A helical minibinder against a homeodomain-like protein

The surface our binder covers is largely helical, with aromatic and aliphatic side chains in the middle and charges around the rim. It belongs to a homeodomain-like domain-containing protein from Chitinophaga jiangningensis. Every structure and effect on binding here is presumably a reasonable computational guess, but none has been measured.

Here is the target: MTNKPNRRKTRANTLATLHKVYTQQSVEFREQVCKECKWSVPTFYRKMRLKDVLDDDTDTYIPSLSNAEKEKIEAIFAEVYKKSWNRAVRSTKNKASLNK

And here is the 72-residue starting binder: SSEEEEIELLVSLFKFFLRQAKALLKDLGLSPKTKKEIKEFVKNVFKKLSKKLGDRPEKVKELESVVEEVLS

The binder meets the target through its first two helices and the loop between them. We compare each mutant with the reference, the best design so far. Mutations are always in the binder.

When T34I and V45Q enter the starting design, predicted binding improves. In helix 2, Ile34 gives up threonine's hydrogen bond to target Glu74 but packs against both that residue and Ala75. Gln45 keeps valine's contact with target Trp85 and adds a hydrogen bond to Asn86. Either could be responsible, and both enter the reference.

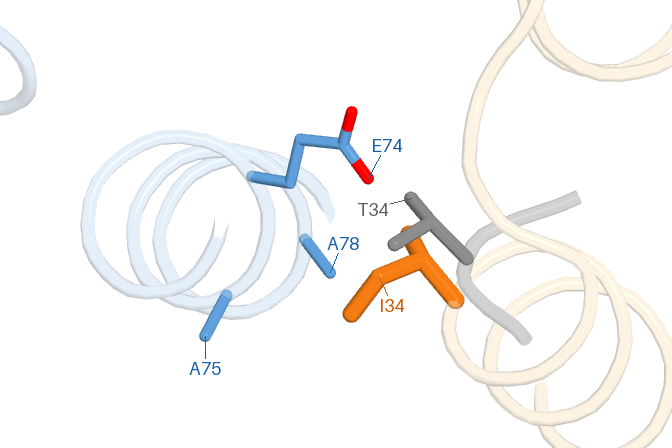
T34I beside target Glu74, Ala75 and Ala78, with the old side chain gray, the new one orange and the target's residues blue. Dashes in these pictures mark polar contacts in a single prediction; a bond that most other predictions lack is treated as absent in the text.

The verdict on Q20T with S31N is far poorer predicted binding. Thr20, in helix 1, still rests on target Tyr81. In the loop, Asn31 keeps the backbone hydrogen bond to target Glu74 but loses the one from serine's side chain, which may be part of the cost.

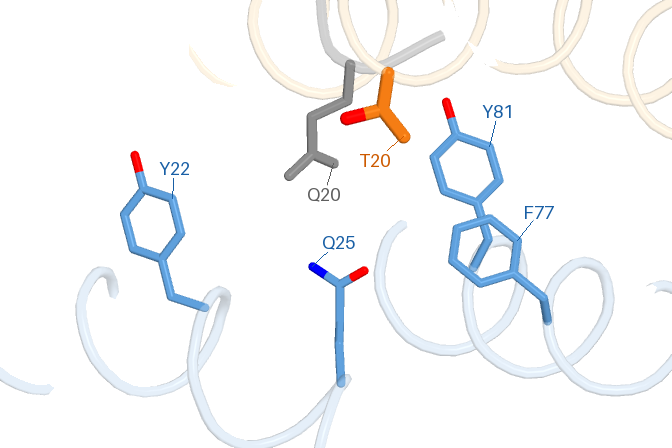
Q20T near target Gln25, Phe77 and Tyr81.

The L30M and I38S mutant shows far poorer predicted binding. Leu30 lies against target Glu74 in the reference, while Ile38 only grazes Ala78 and Tyr81. The model cannot place the mutant reliably, so we have no new contacts to read. Perhaps serine removes nonpolar support for helix 2.

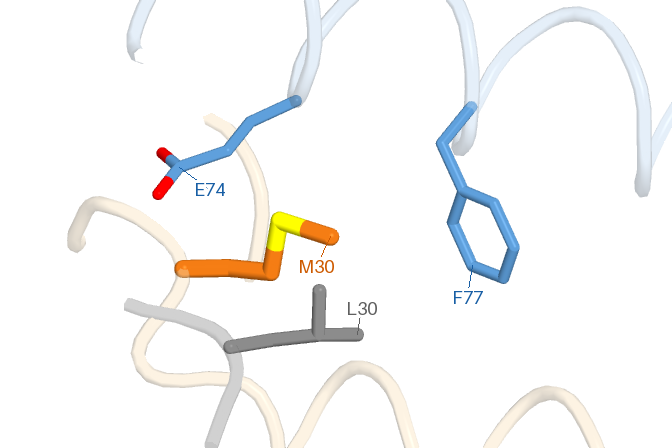
L30M near target Glu74 and Phe77.

For S2A with E58G, the prediction hardly moves. Ala2 loses serine's contact with target Lys100, and position 58, in helix 3, has no lasting target contact either way. Both seem peripheral, and we keep the reference.

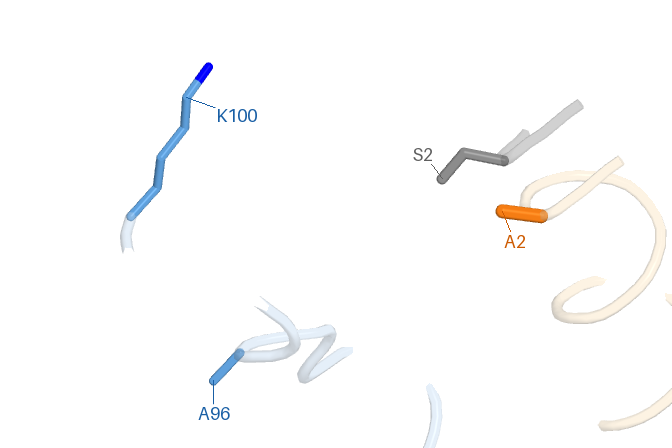
S2A near target Ala96 and Lys100.

Carrying L18F and L30N, the binder is predicted to roughly match the reference. Its Phe18 packs against target Tyr81 and Trp85, which leucine only brushes. But Asn30 lets go of target Glu74, as does the backbone of binder Ser31. Gains and losses may cancel, and neither mutation stays.

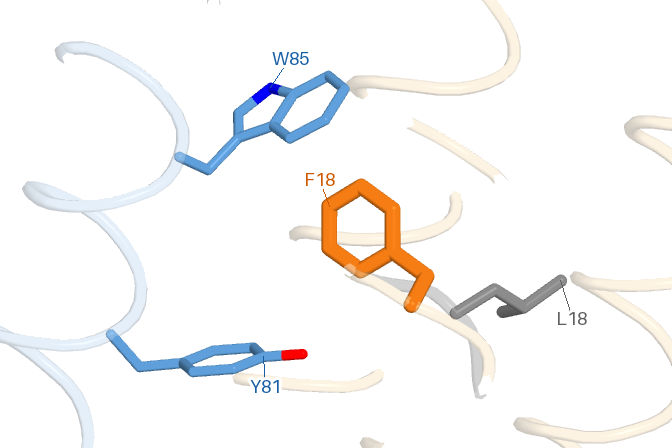
L18F beside target Tyr81 and Trp85.

L10K with L13F leaves predicted affinity about where it is. In helix 1, Lys10 preserves the packing on target Thr92 and adds a hydrogen bond to it. Phe13 keeps target Ala88, trading Val89 for Thr17 and Thr92. This patch seems accommodating, but the reference stands.

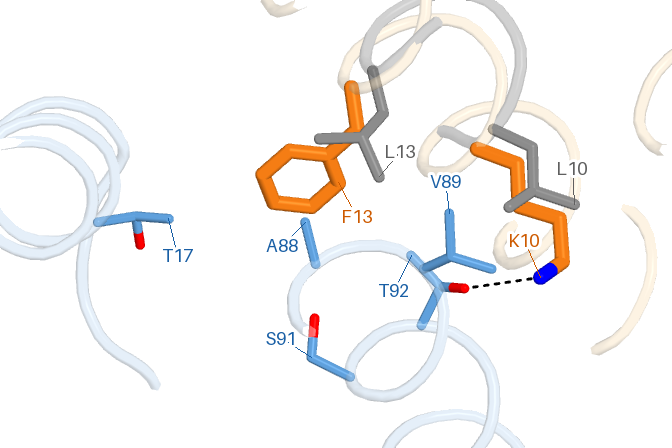
L13F and L10K among target Thr17, Ala88, Val89 and Thr92.

When we introduce L9K and Q45L, predicted binding weakens. Lys9 gives up leucine's packing on target Thr92 and brings a positive charge near Arg11. Leu45 still touches target Trp85 but cannot hydrogen-bond to Asn86. Repulsion and the missing bond are both plausible costs.

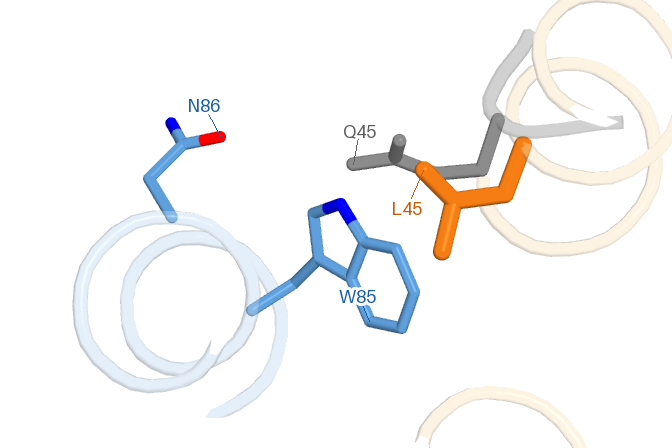
Q45L beside target Trp85 and Asn86.

The upshot of E6L with L18A is improved predicted binding. Glu6 packs on target Ala96, and leucine engages Thr92 as well, plausibly a better match for these methyl-bearing side chains. Binder position 18 only skims target Tyr81 and Trp85, before and after. We cannot divide the credit, and both mutations join the reference.

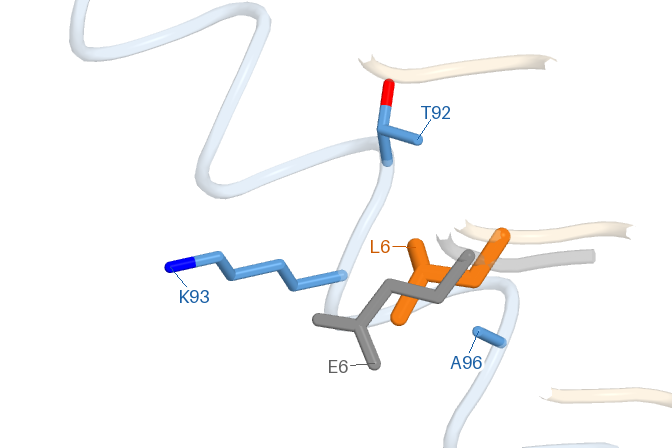
E6L near target Thr92, Lys93 and Ala96.

The Q20V and L30Y mutant shows poorer predicted binding. Val20 still lies on target Tyr81. Tyr30 leaves target Glu74, hydrogen-bonding to Asn67 and Lys70 and touching Glu71. Meanwhile binder Ser31 loses its backbone bond to Glu74, and binder Leu28 slips off target Phe77. The new bonds may come at the expense of the loop's seating.

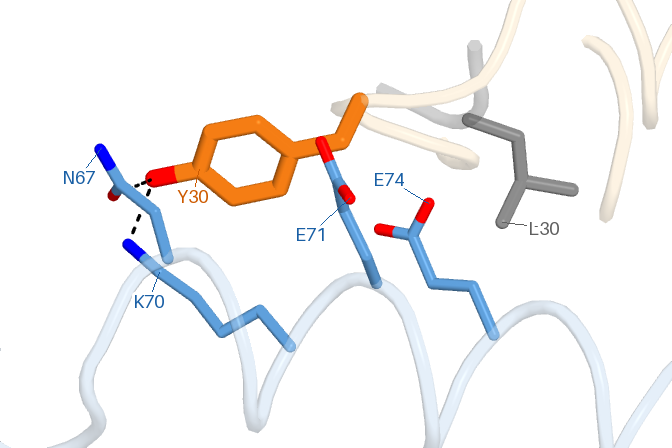
L30Y near target Asn67, Lys70, Glu71 and Glu74, with the old binder laid onto the new pose.

With L6Y and F17H, the predicted direction is sharply downward. Tyr6 keeps leucine's contacts and adds target Lys93. Phe17, in helix 1, nestles among target Val21, Ser84, Trp85 and Ala88; histidine retains only Trp85 and the backbone hydrogen bond to Tyr81. A polar ring probably suits this largely nonpolar pocket poorly.

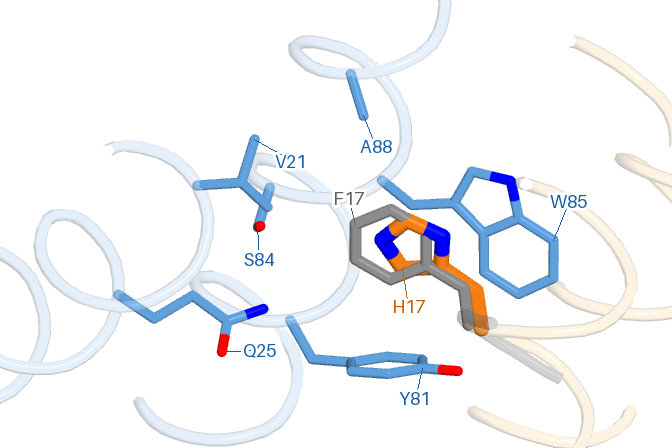
F17H among target Val21, Tyr81, Ser84, Trp85 and Ala88.

Carrying F17I and E37Q, the binder forms a far weaker predicted interaction. Ile17 packs on target Tyr81 and Trp85 but misses Val21, Ser84 and Ala88. In helix 2, Gln37 escapes the like charge of target Glu79 but forfeits the salt bridge to Lys82. Either the pocket or the bridge could explain the drop.

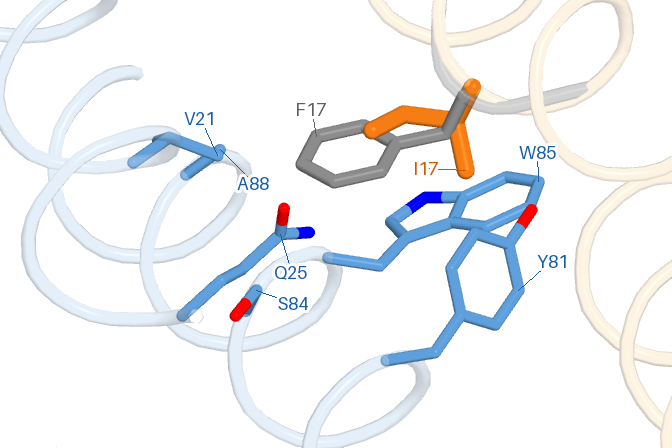
F17I among target Val21, Tyr81, Ser84, Trp85 and Ala88.

F16V with I34L leaves predicted affinity much as it is. The smaller Val16 keeps target Tyr22 and loses Val21, while Leu34 keeps target Glu74 and swaps Ala75 for Ala78. Both positions seem to allow another hydrophobic shape, and the reference stays.

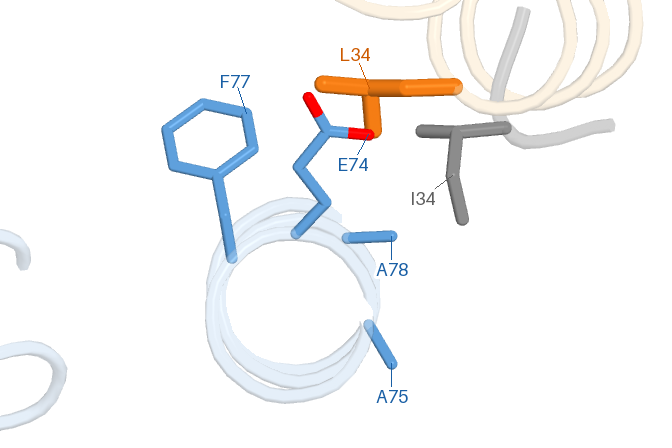
I34L beside target Glu74, Ala75 and Ala78.

When F17L and L30I go in, predicted binding is essentially unchanged. Ile30 shifts from target Glu74 to Phe77. Leu17 keeps just target Trp85 and the backbone bond to Tyr81, as histidine does, so lost pocket contacts alone cannot explain the earlier drops. Leucine's nonpolar, helix-friendly character may matter, or Ile30 may compensate. We adopt neither.

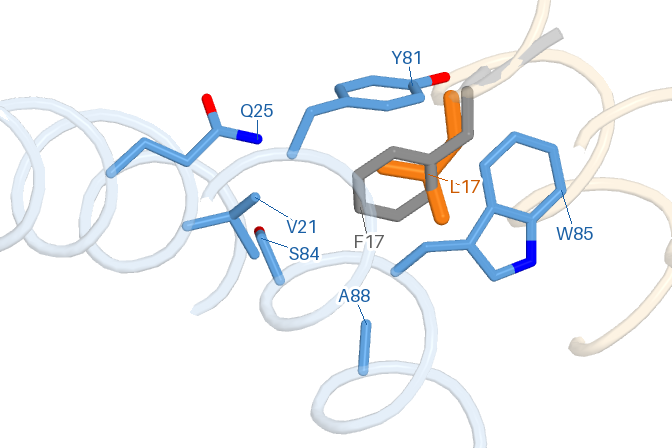
F17L among target Val21, Tyr81, Ser84, Trp85 and Ala88.

The verdict on L30S with E37M is much poorer predicted binding. Ser30 no longer holds target Glu74, and Met37 merely brushes Ala78, Glu79 and Lys82, without a salt bridge. Since Asn30 also loses that contact in a mutant with no penalty, suspicion falls on the bridge, though no mutant isolates it.

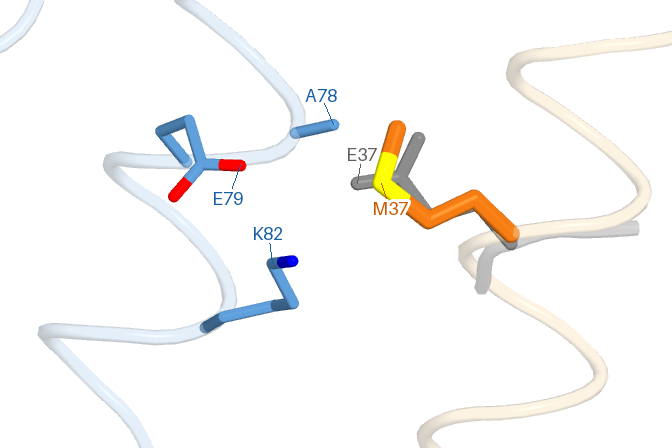
E37M near target Ala78, Glu79 and Lys82.

The F41E and V42W mutant shows far poorer predicted binding. In the reference, Phe41 covers target Lys82, Trp85 and Asn86, and Val42 also leans on Trp85. No trustworthy pose emerges for the mutant. Burying a charge against tryptophan could be costly, as could crowding a large ring beside it.

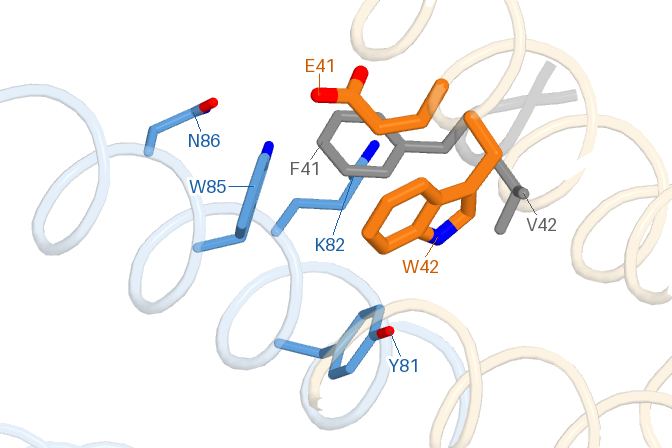
F41E and V42W near target Tyr81, Lys82, Trp85 and Asn86.

For L24A with K52E, predicted binding moves upward. Ala24, in helix 1, keeps target Phe77 but releases Tyr81, and binder Ile38 now reaches Phe77, perhaps because there is more room. In helix 2, Lys52 has no regular partner, whereas glutamate forms a salt bridge with target Lys93. Either may contribute, and we keep both.

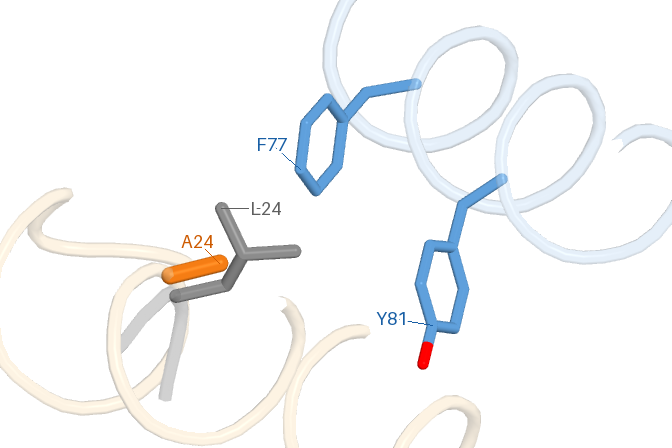
L24A beside target Phe77 and Tyr81.

That mutant is the best overall, carrying E6L, L18A, L24A, T34I, V45Q and K52E. It has a confidently modelled interface and is predicted to bind far better than the start.

Here is its sequence: SSEEELIELLVSLFKFFARQAKAALKDLGLSPKIKKEIKEFVKNQFKKLSKELGDRPEKVKELESVVEEVLS

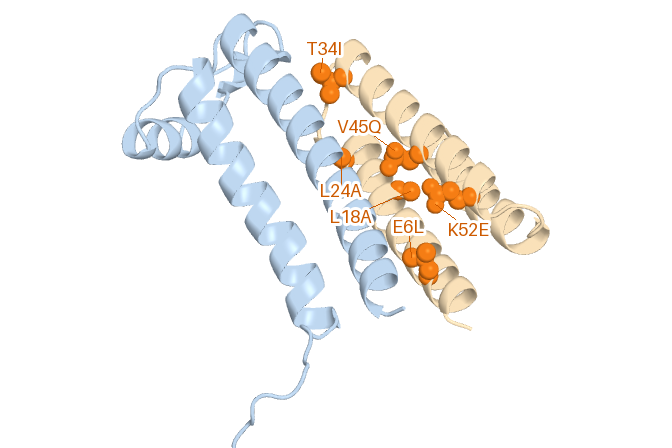
The whole final complex, with the target pale blue, the binder pale orange and side chains that differ from the start as orange spheres.

So what does this target want? Remembering that the mutations come in pairs, the predictions favor a hydrophobic center around target Tyr81 and Trp85, supplied by binder Phe14, Phe17, Phe41 and Val42. Leucine seems tolerable at binder position 17. Leucines at 6, 9, 10 and 13 cover the patch around target Thr92, Ile34 and Ile38 pack near target Ala75 and Phe77, and alanine suffices at binder positions 18 and 24.

Around that center, the predictions favor matched polar partners: binder Ser31 for target Glu74, and glutamates at 37 and 52 for target Lys82 and Lys93. They also favor glutamine at binder positions 20 and 45, although in the final model Gln20 hydrogen-bonds to target Gln25 while Gln45 simply packs on Trp85.

They caution against a positive charge at binder position 9, histidine or isoleucine at 17, tyrosine at 30, serine at 38, a neutral side chain at 37, and charge or extra bulk at 41 and 42.